# Substitutions in a nanobody against a putative cytoplasmic protein from Salmonella enterica

Target sequence: MHAFKLNQPVPELQPVGSVSLLGALPTEGDPQVAVAMIYGKPEDVFTCGLFSSTRGGFTMIYPFTEHATVLEGEVELTVAGQEPIRFSPGDSWFC

Starting nanobody, numbered sequentially like the target: QVQLQESGGGLVQAGGSLRLSCAASGNIISNDNNGWYRQAPGKEREFVAAITFQDRLYYADSVKGRFTISRDNAKNTVYLQMNSLKPEDTAVYYCASLLRGYWGQGTQVTVSS

The predicted pose of the binder on its target:
């Protein structure tokens, strides 16, 4: 079992660099990102990981489905053509 | 468990060339952004080159014009062509699948003067 509890330590994330290296377009600042794979192999259709970003903004088109939960900080998501939604620790989205 | 495997490292004289390869299991090369990083003894890991899933290319200033990243989606492989090698390019080179966070075990590149 892999559990992620609010206000508890998570496994170490590996720095990537600029969010642009993930195929994103920065819109505010140049967010620096880090990631960790927690469960799954490259050939798996179902995987679980951790993501972090420094303050800023970016746009991205994902080629996959995602369920995510905020563990720390705040994020505001805008799907094109829709109103922004703000997420705090404990909040989730699926897209 | 090894999910990305680098190859092509070795000893080369300054001014020479090497081509690194990164083979992956599964379809992560075509569905992710791929990068090369390097780490010399006693130094922090540094960015070398990346190719995004949109085929946008990024290079560290220290390698721009000398190194070329590419990929072959049919072979599920990423390449780093390294030309005009310098002793300061000596490092262990790591392949990464950036969005998913997979990292290889590394391949040693040694450039002698």
């Amino acid at each position: 079992m892999h559990a992620f509890k609010l206000n508890q330590p998570v496994p170490e994330l590996q720095p990537v660099g600029s969010v642009s290296l993930l195929g994103a377009l920065p819109t505010e600042g140049d967010p620096q990102v880090a990631v960790a794979m927690i469960y799954g192999k490259p050939e798996d259709v179902f995987t679980c990981g951790l993501f972090s970003s420094t303050r800023g903004g970016f746009t991205m088109i994902y080629p996959f489905t995602e369920h995510a939960t905020v563990l720390e900080g705040e994020v505001e998501l805008t799907v094109a053509g829709q109103e922004p939604i703000r997420f705090s620790p404990g909040d989730s989205w699926f897209c | 468990q090894v999910q990305l495997q680098e190859s092509g490292g070795g000893l080369v004289q300054a001014g020479g060339s090497l081509r690194l390869s990164c083979a992956a299991s599964g379809n992560i090369i075509s569905n992710d952004n791929n990068g090369w990083y390097r780490q010399a003894p006693g130094k922090e890991r540094e960015f070398v080159a990346a190719i995004t899933f949109q085929d946008r290319l990024y290079y560290a200033d220290s390698v721009k014009g000398r190194f070329t990243i590419s990929r072959d989606n049919a072979k599920n492989t990423v390449y780093l062509q390294m030309n005009s090698l310098k002793p300061e390019d000596t490092a262990v080179y790591y392949c990464a699948s950036l969005l998913r966070g997979y990292w290889g075990q590394g391949t040693q590149v040694t450039v002698s003067s």

All structures and effects on binding described here were computed rather than measured.

## Trial 1: L99M

L99M, in CDR3, was predicted to be neutral. Leucine lay against target L22 and F64, and methionine kept these contacts while also reaching M60. This hydrophobic patch apparently accommodated either side chain, and L99 was retained.

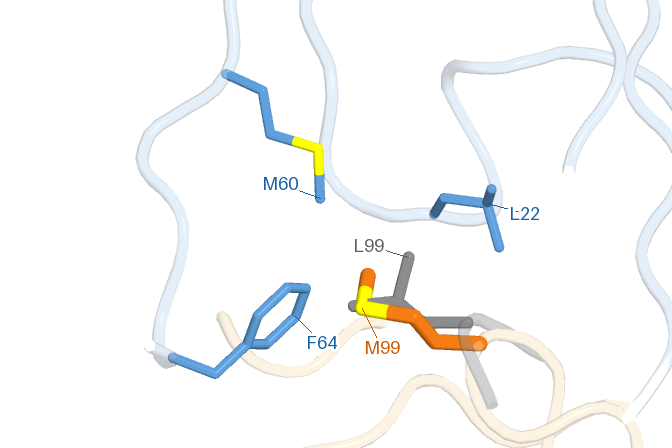
L99M near target L22, M60 and F64, with the old side chain gray, the new one orange and target residues blue. Throughout, dashed lines are the polar contacts of just the one model drawn; a bond that most other predictions lack is treated as absent in the text.

## Trial 2: N33G

N33G, in CDR1, was predicted to weaken binding greatly. Asparagine had rested on L21 and L22 in a short target helix and hydrogen-bonded to the L22 backbone. The variant could not be placed reliably on the target, plausibly because glycine offers no side chain for that bond and makes the loop more flexible.

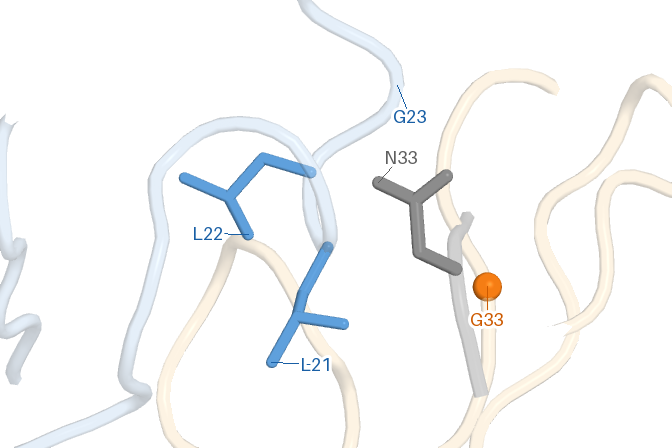
N33G near target L21, L22 and G23, with the variant laid onto the earlier pose.

## Trial 3: Y102H

A large predicted loss followed Y102H in CDR3. Tyrosine had contacted target M37, K41 and P42 and formed hydrogen bonds to the backbone of G40 and K41. No dependable binding mode emerged with histidine, whose smaller, more polar ring probably could not combine that packing with the reach of the tyrosine hydroxyl.

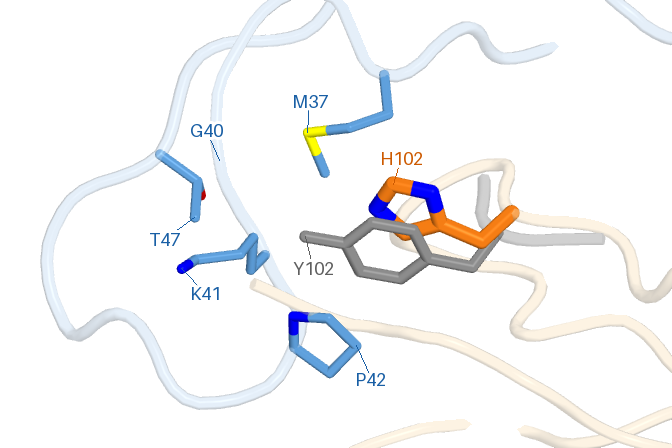
Y102H near target M37, G40, K41 and P42, with the variant superimposed on the earlier pose.

## Trial 4: T52N

T52N, in CDR2, was predicted to be strongly deleterious. Threonine had sat against target G23, just beyond the helix, and with asparagine the arrangement of the complex became uncertain. A longer, more polar side chain may fit poorly so close to the target backbone, although this modest contact hardly accounts for so large an effect.

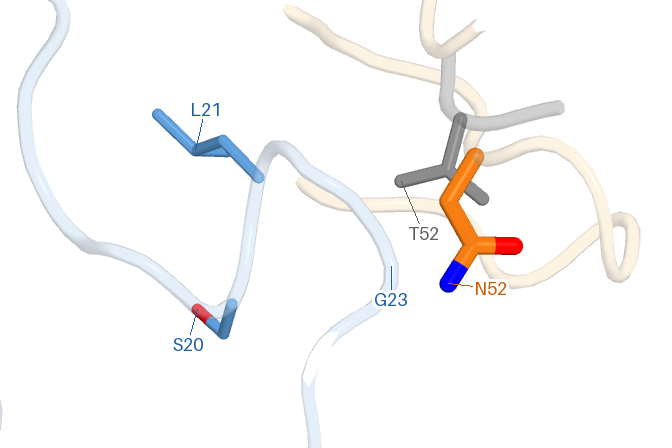
T52N near target S20, L21 and G23.

## Trial 5: N27Y

The CDR1 substitution N27Y also gave a large predicted loss. Asparagine had only grazed target P42, and the tyrosine variant had no reliable placement. The contacts do not explain the result, though a bulky ring might have disturbed the nanobody loop.

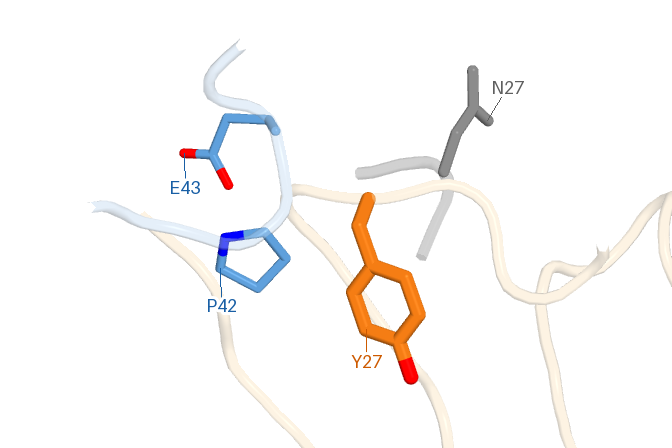
N27Y near target P42 and E43, with the variant laid onto the earlier pose.

## Trial 6: Y58M and Y102R

Together, Y58M in CDR2 and Y102R in CDR3 were predicted to weaken binding sharply. They removed the ring lying on target S20 and L21 and the ring engaging M37 and the G40–P42 loop, leaving no credible model of the complex. The loss resembled that from Y102H, but could not be assigned to either substitution alone. The starting nanobody remained the best design so far.

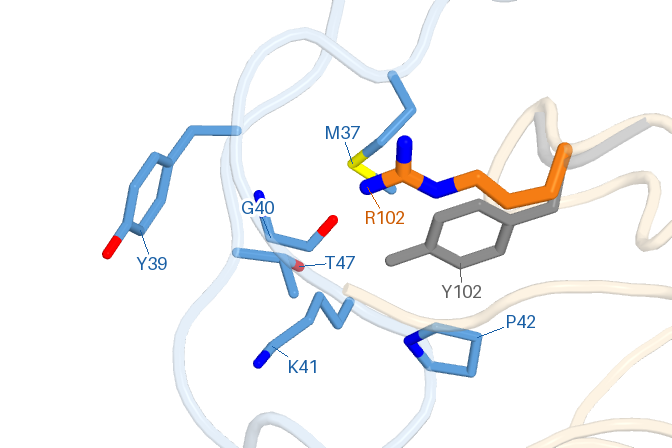
Y102R near target M37, G40, K41 and P42, with the variant superimposed on the earlier pose.

## Trial 7: Y58F and G101P

Combining Y58F with G101P in CDR3 was predicted to strengthen binding, and both were carried forward. Phenylalanine preserved the contacts with target S20 and L21, suggesting that the hydroxyl was dispensable. Where glycine had scarcely met the target, proline lay along strand residues V35, A36 and M37, adding nonpolar surface and perhaps stiffening CDR3.

Elsewhere, nanobody Q3 reached target K41, I28 reached E43, and the G26 backbone hydrogen-bonded to E43, while nanobody Y102 left M37. The separate contributions of the two substitutions were unresolved.

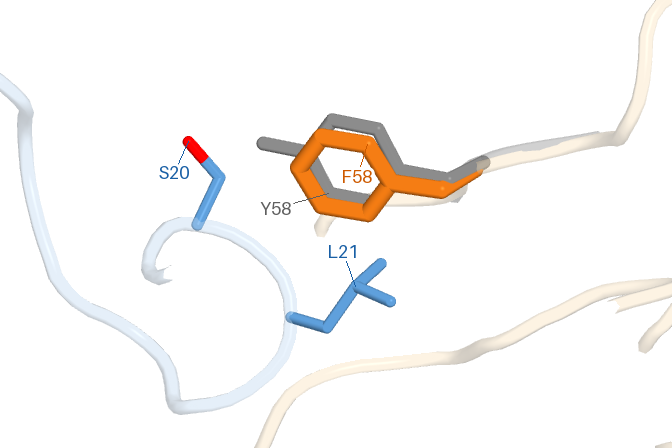
Y58F beside target S20 and L21.

## Trial 8: L99I

Relative to the new best design so far, L99I was predicted to be strongly deleterious. Leucine now touched target L22, M60, P63 and F64, whereas isoleucine kept only F64, and the nanobody G26 bond to target E43 disappeared. Given the earlier tolerance of methionine, shape probably mattered: isoleucine branches next to the backbone and may not spread across this patch.

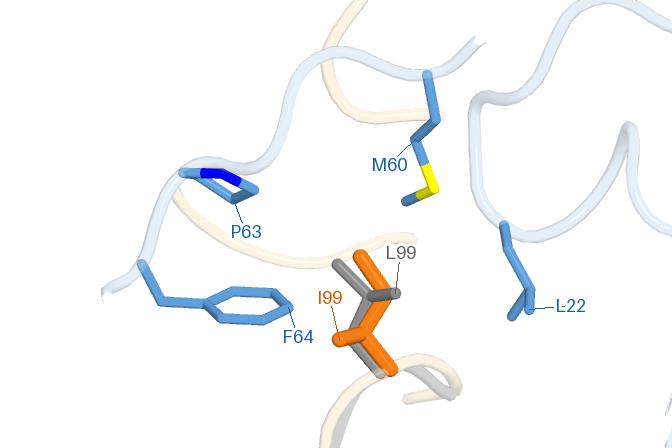
L99I near target L22, M60, P63 and F64.

## Trial 9: P101I

P101I left predicted binding essentially unchanged. Isoleucine covered the same target residues, V35, A36 and M37, implying that proline's ring was not essential. Nanobody V2 gained contact with target E43, while Q3 lost K41 and P42 and G26 lost its bond to E43. Proline was kept.

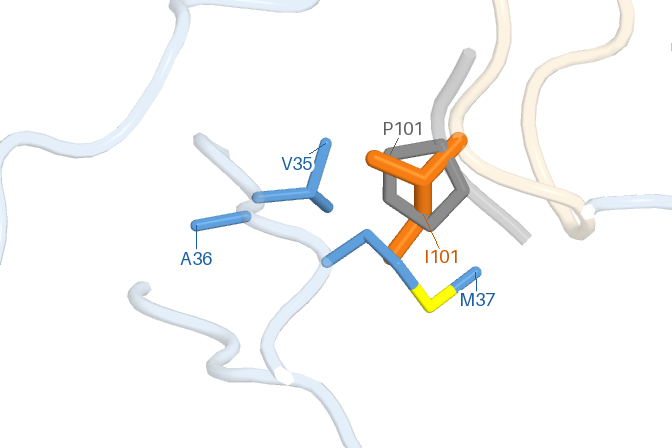
P101I against target V35, A36 and M37.

## Trial 10: N33S

N33S brought a predicted gain and joined the best design so far. Like asparagine in the preceding design, serine hydrogen-bonded to the backbone of target L21 and L22. It still lay against L22, while nanobody T52 took up contact with L21; framework R45 lost a bond to target Q14. Serine may have allowed a closer fit to the helix while retaining the polar group that glycine lacked.

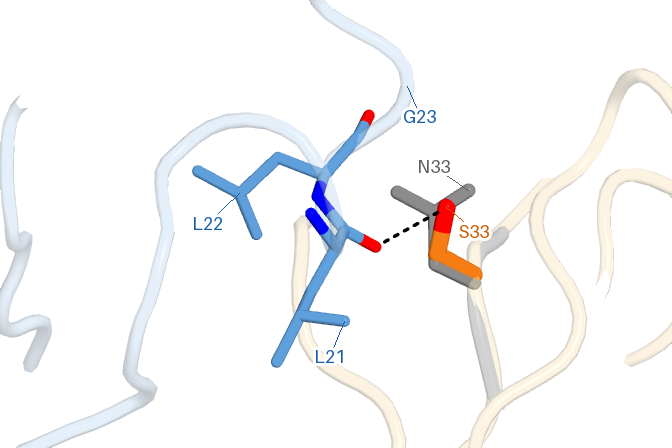
N33S beside target L21, L22 and G23.

## Trial 11: L98D

L98D, in CDR3, was predicted to reduce binding severely. Leucine had nestled against target V16, L21 and L22, and the aspartate variant found no well-defined position on the target. Burying a charge among these hydrophobic side chains would probably cost hydration without supplying a compensating partner.

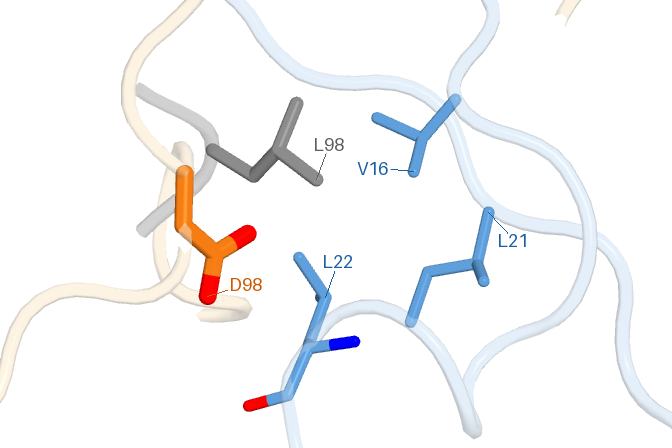
L98D near target V16, L21 and L22, with the variant laid onto the earlier pose.

## Trial 12: R100K

The CDR3 substitution R100K was predicted to be beneficial and was carried forward. Both side chains contacted target M37 and P42, but lysine also reached T47 and hydrogen-bonded to the backbone of D44 instead of P42. Nanobody Q3 additionally settled against target E43, bonding to its backbone and side chain. Since the positive charge was conserved, the slimmer lysine tip may simply have fitted this loop better.

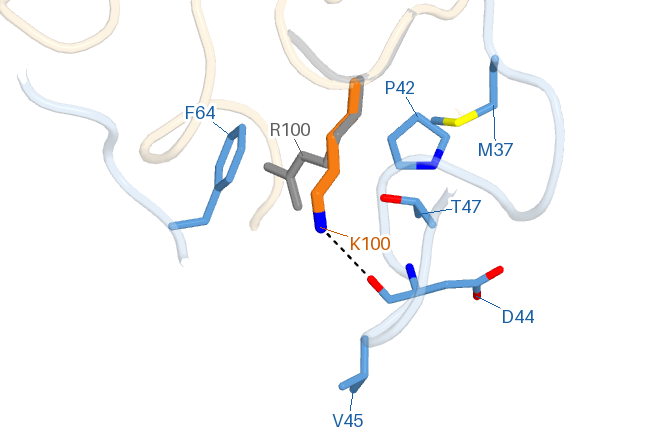
R100K near target M37, P42, D44 and T47.

## Trial 13: R56G and P101L

Pairing R56G in CDR2 with P101L produced a large predicted loss. Arginine had hydrogen-bonded to the backbone of target A24, whereas glycine made no lasting contact. Leucine retained proline's contacts with V35, A36 and M37. Nanobody F53 gained target G23, but Q3 lost its interactions with E43. The missing arginine bond was a plausible cause, although a poor fit of leucine could not be excluded.

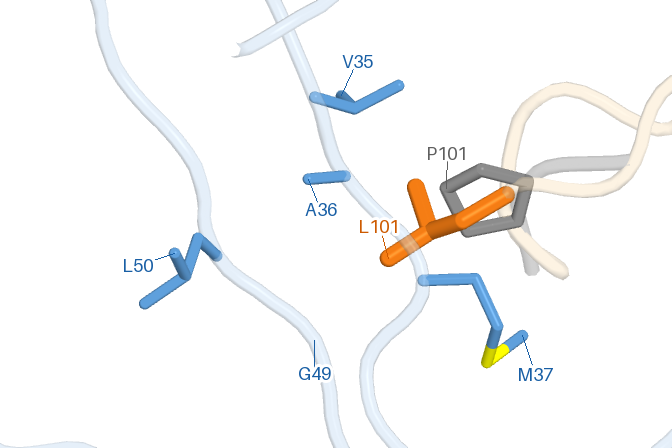
P101L near target V35, A36 and M37.

## Trial 14: P101W

P101W was predicted to weaken binding. Tryptophan kept target V35, A36 and M37 and extended to G49, L50 and F51, while nanobody F53 and W103 gained G23 and V16, respectively. However, nanobody S33 lost its bond to the target L22 backbone, and Q3 lost both its K41 contact and its bond to the E43 backbone. The large ring may have shifted the nanobody, trading established interactions for extra surface.

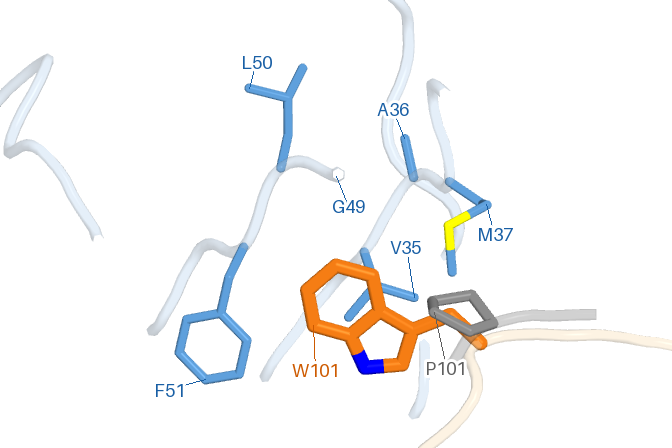
P101W near target V35, A36, M37, G49, L50 and F51.

## Trial 15: F58L and L99Y

F58L with L99Y was predicted to be highly deleterious. Leucine at nanobody position 58 kept target L21 but lost S20. Tyrosine at 99 kept L22 and F64 and hydrogen-bonded to E66, but gave up M60 and P63. Nanobody Q3 also lost its P42 contact and its bonds to E43. The new bond apparently did not offset the reduced packing, though neither substitution was tested alone.

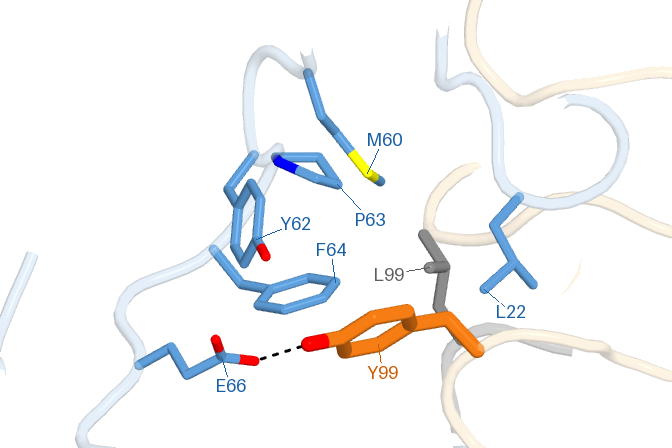
L99Y near target L22, M60, P63, F64 and E66.

## Trial 16: G26R

G26R, in CDR1, was predicted to have little effect and was not retained. Glycine had only brushed target E43, and arginine formed no persistent contact. A nearby acidic residue was thus not enough to produce a salt bridge.

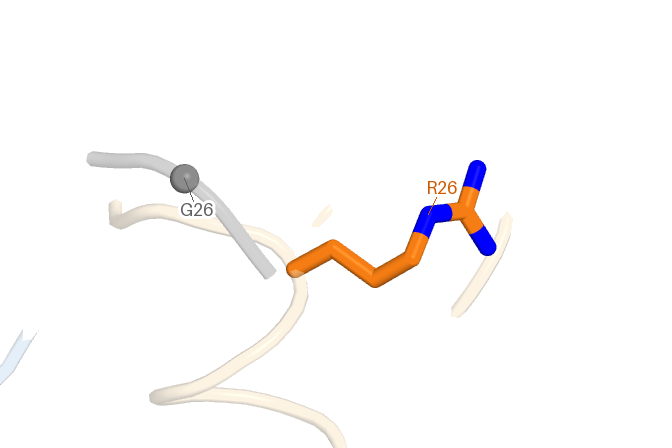
G26R with the old binder laid onto the new pose and no target residue close enough to be drawn.

## What the predictions favor against this target

The best design overall carried N33S, Y58F, R100K and G101P. It had a confidently modelled interface and was predicted to bind far more strongly than the starting nanobody.

Final sequence: QVQLQESGGGLVQAGGSLRLSCAASGNIISNDSNGWYRQAPGKEREFVAAITFQDRLFYADSVKGRFTISRDNAKNTVYLQMNSLKPEDTAVYYCASLLKPYWGQGTQVTVSS

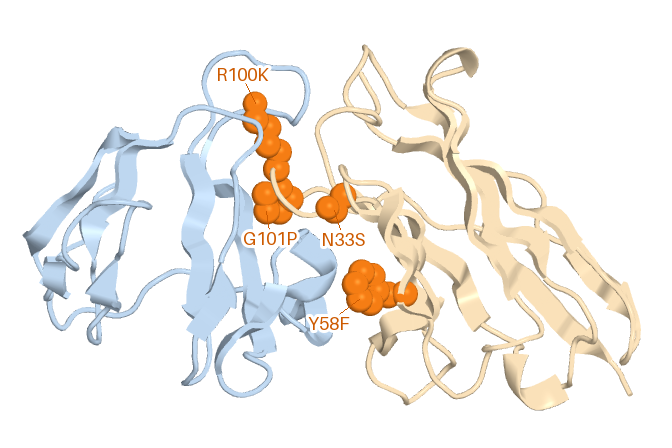
The final complex, with the target pale blue, the nanobody pale orange and the side chains that differ from the start as orange spheres.

The predictions favored well-fitted hydrophobic side chains at the center: leucine at nanobody position 98 against target V16, L21 and L22, and leucine or methionine at 99 against L22, M60 and F64. At 101, proline or isoleucine suited the target's V35–M37 strand. The best design also kept a ring at 58 over S20 and L21, although replacements there were tested only in pairs.

Around these contacts, the predictions favored polar groups able to reach the target backbone, notably nanobody S33 at L21 and L22 and K100 at D44. Nanobody R56 at A24, Q3 at E43, T52 beside G23 and Y102 on P42 also appeared worth preserving. The substitutions to avoid were glycine at nanobody position 33, aspartate at 98, isoleucine at 99, tryptophan at 101, histidine at 102, asparagine at 52 and tyrosine at 27. Overall, shape and retained backbone hydrogen bonds seemed to matter more to predicted binding than added contact surface.